The binder covers an acidic surface of a bacterial SMI1/KNR4 family protein, where strands rich in glutamate and aspartate lie beside helices and a glycine-rich loop. A leucine and a phenylalanine offer nonpolar footholds among the charges.

Target sequence: MPFNLSEEQLAHAEKEIGLKLPHEYREAMKLDNGGEASIEEDDWEFYPIKDASDRKRLSRTCNHIISETKSCGGFGNFPENALAIASNGLGDQMVFIKESGRFLDEIFLWLHETGELHKLADSFSKIEKL

The binder is an antibody Fv, starting as: VH: QVQLQESGPGLVKPSETLSLTCTVSGFPVSSHAWHWVRQAPGKGLEWLGVIARSGTTYYNTPFTSRLTISVDTSKNQFSLKLSSVTAADTAVYYCARHKVSYLLHWGQGTLVTVSS VL: EIVLTQSPDFQSVTPKEKVTITCRASQSVGSKLHWYQQKPDQSPKLLIKHAAILLSGIPSRFSGSGSGTDFTLTINSLEAEDAATYYCQQSFFAITTFGQGTKLEIK

This is the structural model for those sequences.
């Protein structure tokens, strides 16, 4: 059974971020909080959304999207309007971009070596989450 | 079941090129990124480099001029070449599978001795 | 380059005691810090990923904590089979590094 995420815990994360997460992403993480994808000949691991409902779930979500996005400041050129949702383990990040007070539905690849953003998908449903 | 097996000469003369192969079972070599790590006798682990699925390589800084990592998809193998070796390159060499951020599957290791 | 400094280098320990090993990174690595165990003449074995997530099959006496620059591996009640060398590894950048290792021996 995949690890689910309650609407309550997801709403907690949205309150900390100050914005609603894109709908398709929210629903995917509620069913399986984390997971993997293979995109453009690369392997990606999704950061979980923080789940503080019990001690075991809190520990399992220590690498959640809020803390990992904050840590991306260590790259020096990570966009301030980006929320990191996955990593390929080589420095690159899969991100949502905030514009005009909301996250865009599009998913972008942030390349750590150059700082470039490339559109990866029109929405989260276009990503084959494993 | 994933298995990794290092192979190659156990003895290499100084100034020559150390050449090792890792044979991969259970996955296509093209489906993952792969690492080489070494350990000199009595010493700690030293990361050498990784080859990504794209073919992009990242090498530990001291090895950038001497190290080549490559993939042979027809043999389901990846390999290491380290040029201009000295006695300091004597070590157990491990191959390992990249699981996004960490090294999940390791080979058993092969000792390479550099001796004149 | 991110340098990982482990402490202590060596510790002689008594069974059933709590053991704590630290790893300090020269700059923040977020939660991208992983712990490995290596027994003599064996390949390293991953114990903990992402600072605190225990791998399946690893005994619950092992735990990890920390974020940023300061990380801890804890063995809550040491067993004889835990005598090994322990390494931390960071994966913040593509160029990854290992700590120098901490060797635990049984008294």

Binding has not been measured; every structure and outcome here is a computational prediction. Binder residues are marked HC (heavy chain) or LC (light chain) and numbered sequentially along each chain. Each variant is built on the baseline, the best design so far, and compared with it.

## LC G30L + F92N

What happens when CDR-L1 gains a leucine and CDR-L3 trades a ring for an amide?

Prediction: Computed binding goes down sharply, with no reliable placement on the target. LC F92 rests against target S71, G74 and F75, while LC G30 only grazes target E68 and S71. Lost aromatic packing or crowding by leucine could be responsible.

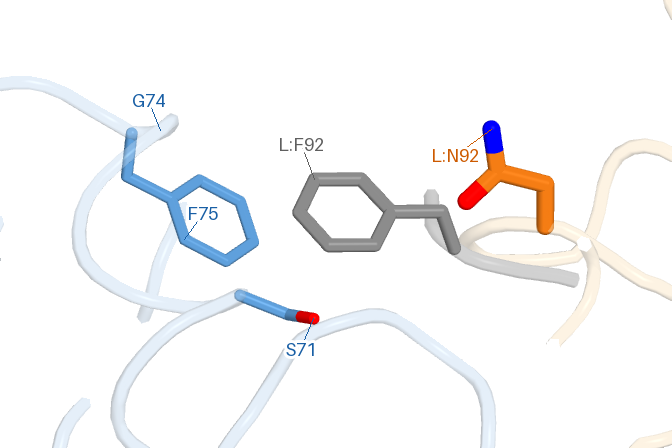
LC F92N near target S71, G74 and F75, with the old side chain gray, the new one orange and the target blue. Here and below, any dashes link polar atoms that lie close in one sampled model; the text counts only contacts that most of the models share.

## HC S31K + R53K

What do two lysines do beside the acidic patch?

Prediction: The pair is predicted to be harmless, and the baseline stays. HC K53 keeps arginine's salt bridge to target D43, hydrogen bond to S38 and packing, which may explain why losing the bonds to the target backbone is tolerated. HC position 31 skims target D43 either way.

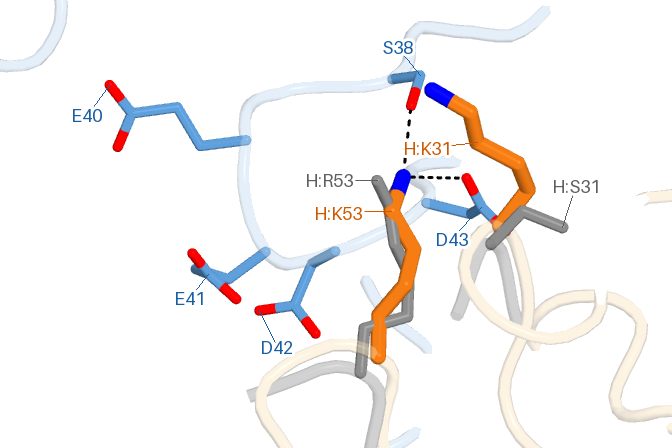
HC S31K + R53K with target S38, E40, E41, D42 and D43.

## LC F93G

What if a CDR-L3 phenylalanine loses its whole side chain?

Prediction: Computed binding goes up, making this the baseline. Packing against target F75 dwindles and HC Y58 loses its hydrogen bond to target E113, but LC A94 gains a backbone-to-backbone hydrogen bond with target L90. Glycine's flexibility may let the two loops settle together.

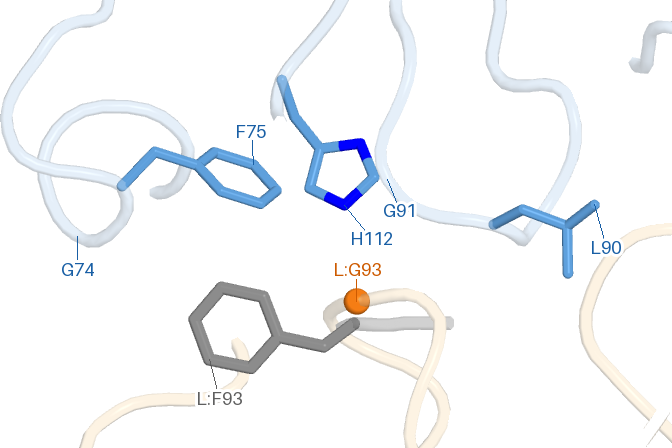
LC F93G near target F75, L90 and G91.

## HC Y102T + LC G93F

Suppose the phenylalanine returns while a CDR-H3 tyrosine becomes threonine?

Prediction: The combination is predicted to be harmful. LC F93 again leans on target F75, and the backbone bond from LC A94 to target L90 disappears. This mirrors the previous variant and points toward the phenylalanine, although HC T102 also gives up a faint contact with target E45.

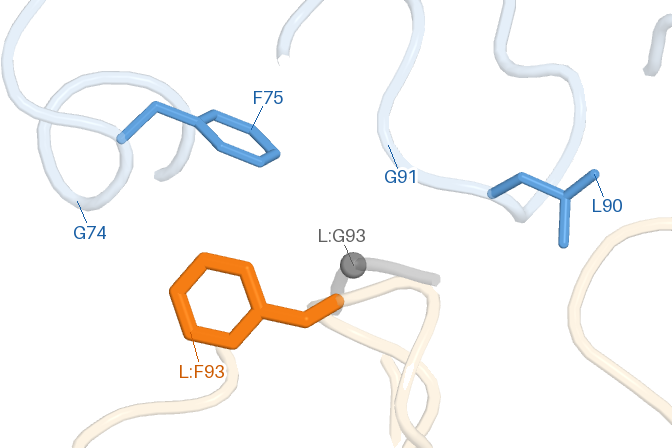
LC G93F near target G74, F75, L90 and G91.

## HC H98M

How does methionine compare with histidine against the glycine-rich loop?

Prediction: Computed binding holds steady, and the baseline is retained. HC H98 bonds to the backbone of target N88 and lies against G89 and L90. Methionine keeps only the target L90 contact, so nonpolar packing may make up for the missing bond.

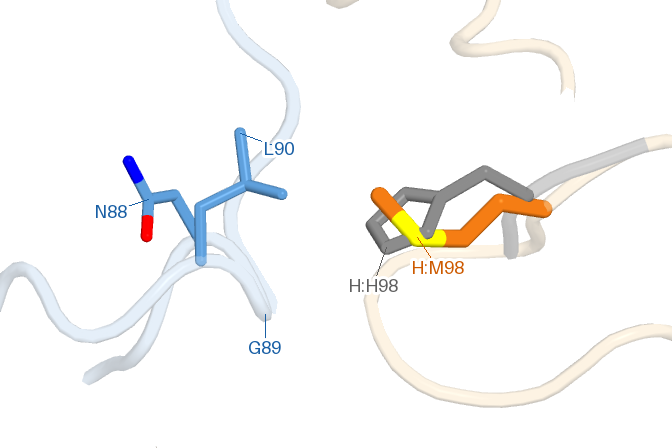
HC H98M with target N88, G89 and L90.

## HC Y58L + LC S31F

What follows when two hydroxyl-bearing residues turn nonpolar?

Prediction: This is predicted to be very harmful, and no dependable complex emerges. LC S31 touches target N63 and hydrogen-bonds to target E68 through both backbone and side chain. Phenylalanine lacks the hydroxyl and may not fit. HC Y58 only brushes target H112 and E113, but its replacement could contribute.

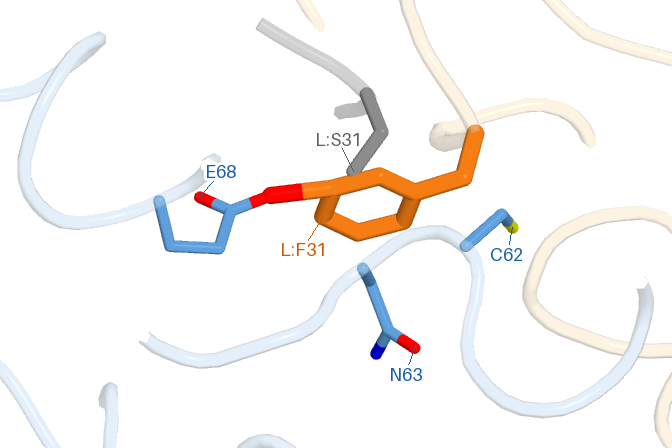
LC S31F near target C62, N63 and E68.

## HC H98T + LC S31R

And with threonine in CDR-H3 and arginine in CDR-L1?

Prediction: Computed binding falls steeply. HC T98 loses hold of the target loop. LC R31 reaches target C62 and S67 but lacks serine's side-chain bond to E68, while HC R53 lets go of target D42. The new contacts apparently cannot repay these losses, though neither substitution is tested alone.

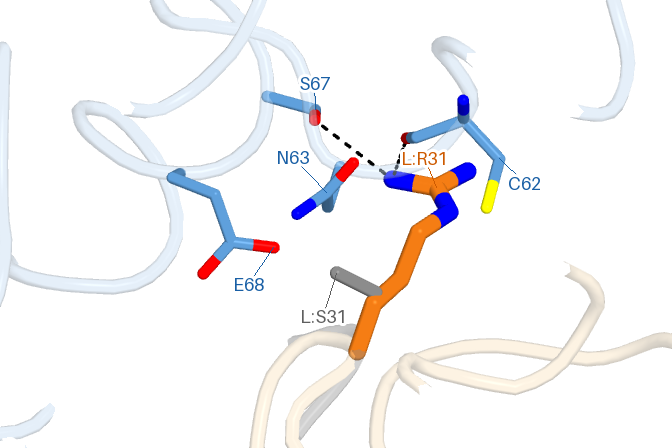
LC S31R with target C62, N63, S67 and E68.

## LC F92H

Does it matter which ring sits here?

Prediction: Histidine is predicted to be harmful. LC F92 covers target G74 and F75, whereas histidine reaches only the latter. A larger, less polar ring probably suits the flat helix surface that glycine exposes.

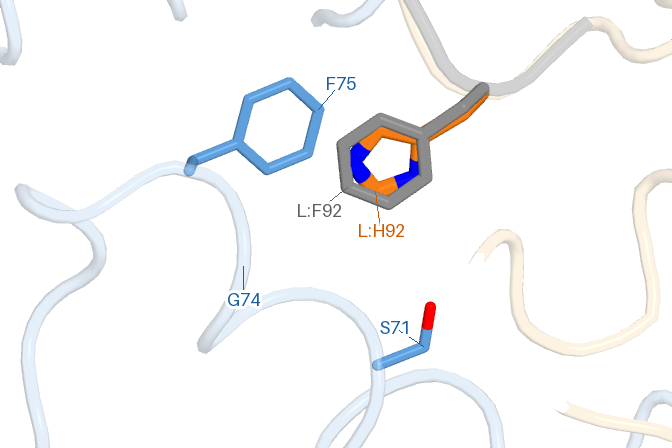
LC F92H near target S71, G74 and F75.

## HC R53G + H98Q

What comes of glycine in CDR-H2 together with glutamine in CDR-H3?

Prediction: Computed binding goes far down. HC G53 forfeits the salt bridge to target D43 and the surrounding bonds and packing. HC Q98 bonds to the backbone of target N88 and G89 but no longer packs against L90. New contacts elsewhere, including HC H32 with target D43, seem insufficient, and both substitutions may contribute.

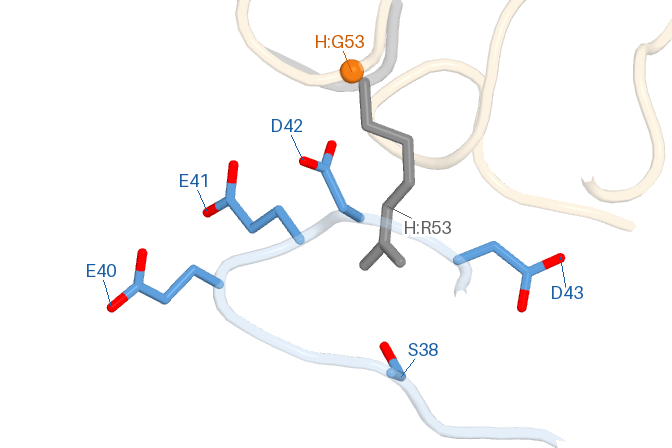
HC R53G with target S38, E41, D42 and D43.

## LC A94L

What does a larger nonpolar side chain do beside target L90?

Prediction: Leucine is predicted to be severely harmful, leaving the binder's position uncertain. LC A94 both touches target L90 and bonds to its backbone. Such a close approach probably leaves little room beyond a methyl group.

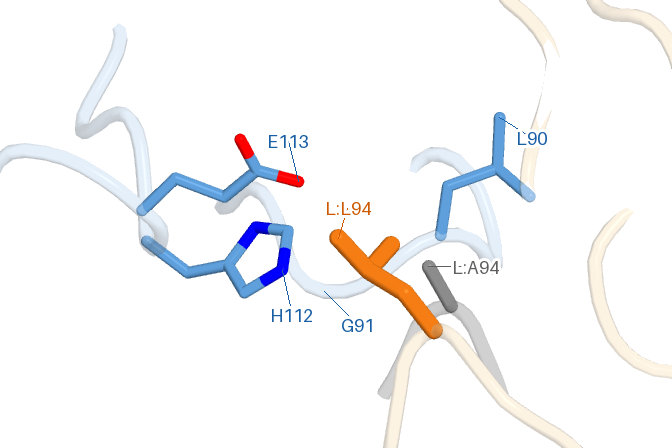
LC A94L overlaid on the baseline pose, near target L90, G91, H112 and E113.

## HC S54D + LC K32N

How does the binder respond to gaining an acid and losing a lysine?

Prediction: Computed binding drops substantially. LC K32 bonds to target Y47 and forms a salt bridge with target E68; asparagine manages only a hydrogen bond to the latter. HC D54 makes no lasting contact, and HC R53 loses its bridge to target D43. Making the binder more negative plausibly disfavors this acidic surface.

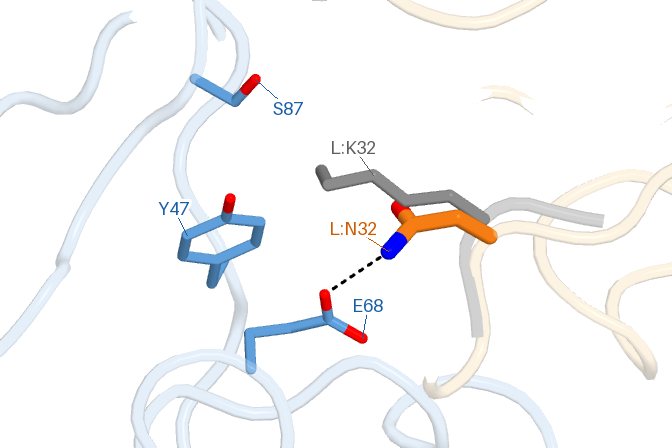
LC K32N with target Y47, E68 and S87.

## HC S31K

What does this lysine do by itself?

Prediction: It is predicted to be harmless but is not carried forward. Like serine, it only grazes target D43, forming no salt bridge.

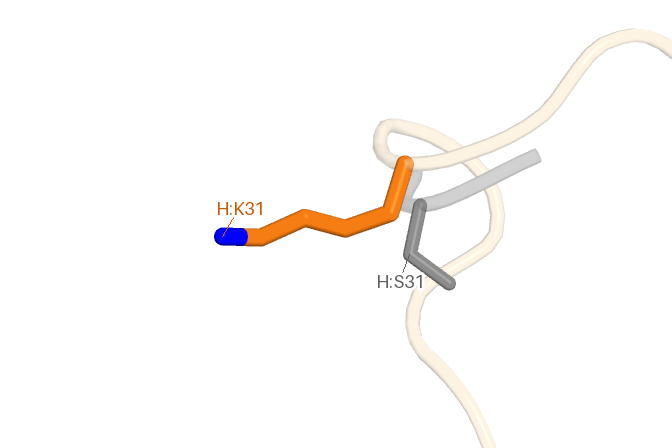
HC S31K, with no target residue close enough to draw.

## HC S31D + Y102T

What about aspartate there, paired with the CDR-H3 threonine?

Prediction: The pair is predicted to be helpful, and both substitutions join the baseline. HC D31 still only skims target D43, and HC T102 loses tyrosine's faint contact with target E45. These contacts do not explain the gain.

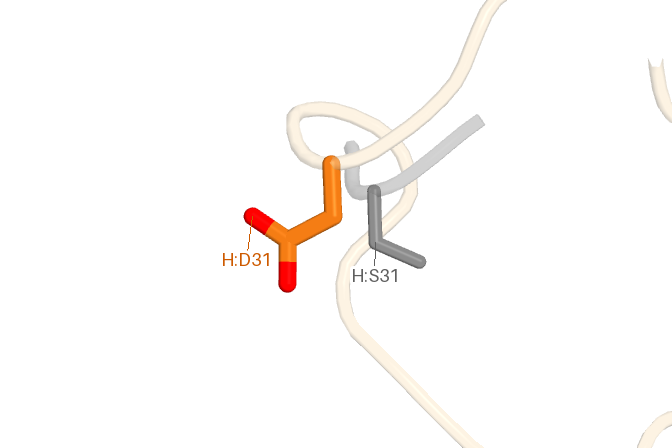
HC S31D, with no target residue near enough to show.

## LC K32V + H50K

Can the light chain's lysine move from one loop to another?

Prediction: Computed binding goes down drastically, with no trustworthy pose. In the baseline, LC K32 engages target Y47 and E68, while LC H50 bonds to target E45 and touches N63. Net charge changes little, suggesting that the placement and shape of these side chains matter.

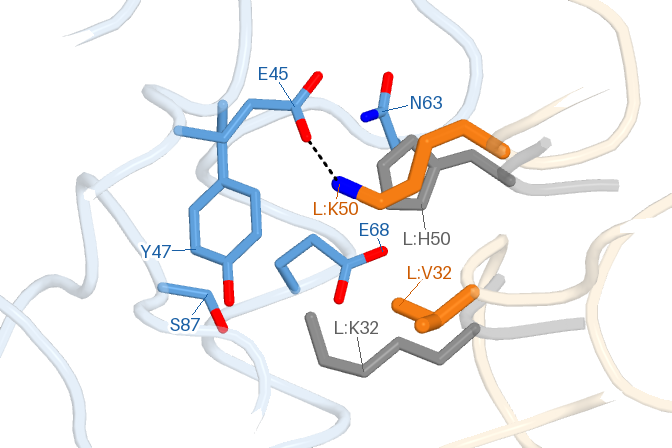
LC K32V + H50K near target E45, Y47, N63 and E68.

## HC L103I + LC T96W

What happens when two residues without stable target contacts change?

Prediction: Computed binding rises, and this becomes the baseline. LC W96 hydrogen-bonds to the backbone of target G89, while HC I103 remains out of contact. Tryptophan's reach and ring NH offer a likely explanation, although its effect is not isolated.

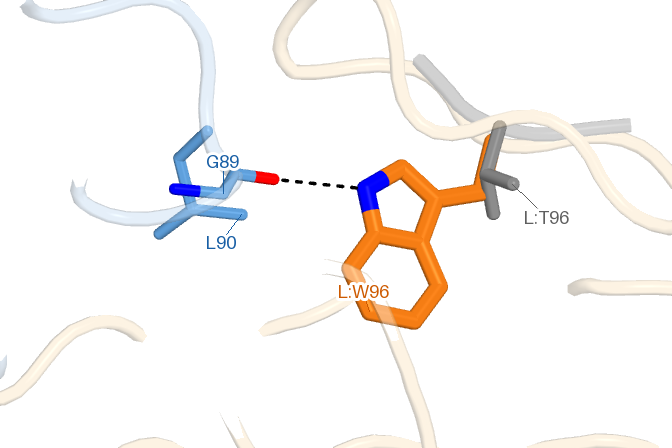
LC T96W with target G89 and L90.

## HC S101N

How does an amide compare with a hydroxyl in CDR-H3?

Prediction: Computed binding is essentially unchanged, so serine stays. Asparagine exchanges glancing contacts with target S87 and G89 for a hydrogen bond to target E45. That bond may merely repay the cost of shedding water.

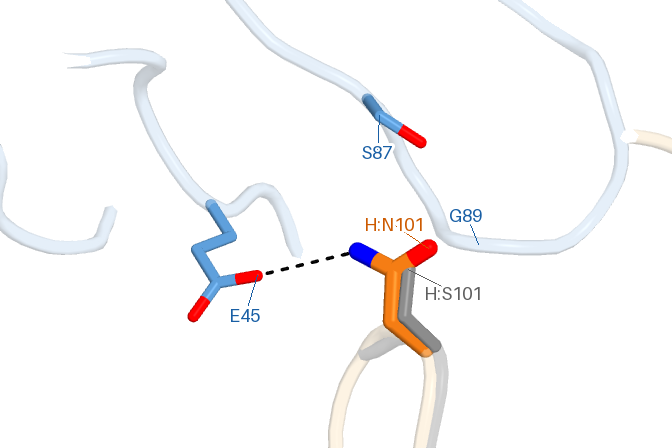
HC S101N near target E45, S87 and G89.

## LC K49P

What if a framework lysine becomes proline?

Prediction: The substitution is predicted to be harmless, and the baseline stands. The salt bridge to target E45 disappears, as does packing between HC V100 and target W44. The bridge may be dispensable because LC H50 also engages that glutamate.

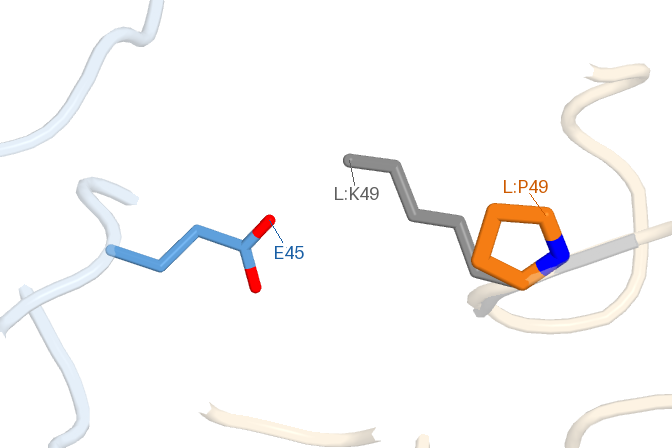
LC K49P beside target E45.

## What the target wants

The best design carries HC S31D + Y102T + L103I and LC F93G + T96W, and its computed binding is far above that of the starting design.

Its sequence: VH: QVQLQESGPGLVKPSETLSLTCTVSGFPVSDHAWHWVRQAPGKGLEWLGVIARSGTTYYNTPFTSRLTISVDTSKNQFSLKLSSVTAADTAVYYCARHKVSTILHWGQGTLVTVSS VL: EIVLTQSPDFQSVTPKEKVTITCRASQSVGSKLHWYQQKPDQSPKLLIKHAAILLSGIPSRFSGSGSGTDFTLTINSLEAEDAATYYCQQSFGAIWTFGQGTKLEIK

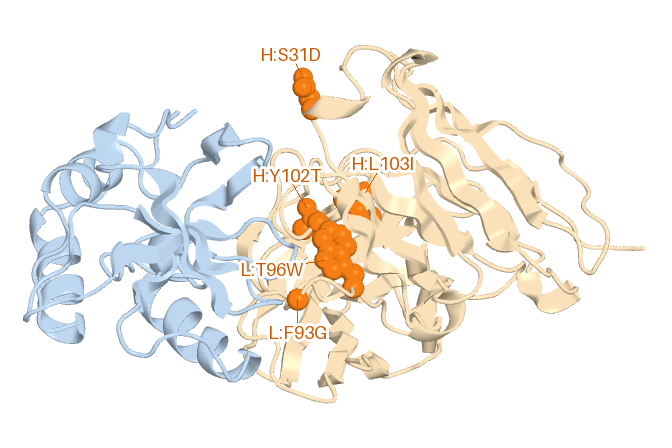
The whole complex, with the target pale blue, the binder pale orange and the substituted side chains as orange spheres.

Across the acidic surface, the predictions favor well-placed positive charges and hydrogen-bond donors: arginine or lysine at HC 53 for target D43, lysine at LC 32 and serine at LC 31 for target E68, and histidine at LC 50 for target E45. This evidence comes from paired substitutions. HC K99 pairs with target E36 and HC V100 lies against the acidic strand, but neither is varied.

Around the target's G89 and L90, the predictions favor close backbone contact: glycine at LC 93, a small alanine at LC 94, probably tryptophan at LC 96, and histidine or methionine packing from HC 98. Target G74 and F75 are best served by phenylalanine at LC 92. HC D31 and T102 are favored together, for unclear reasons.

The predictions argue against bulk at LC 94 and probably LC 31, polar replacements at LC 92, and removing the positive charge at HC 53 or LC 32.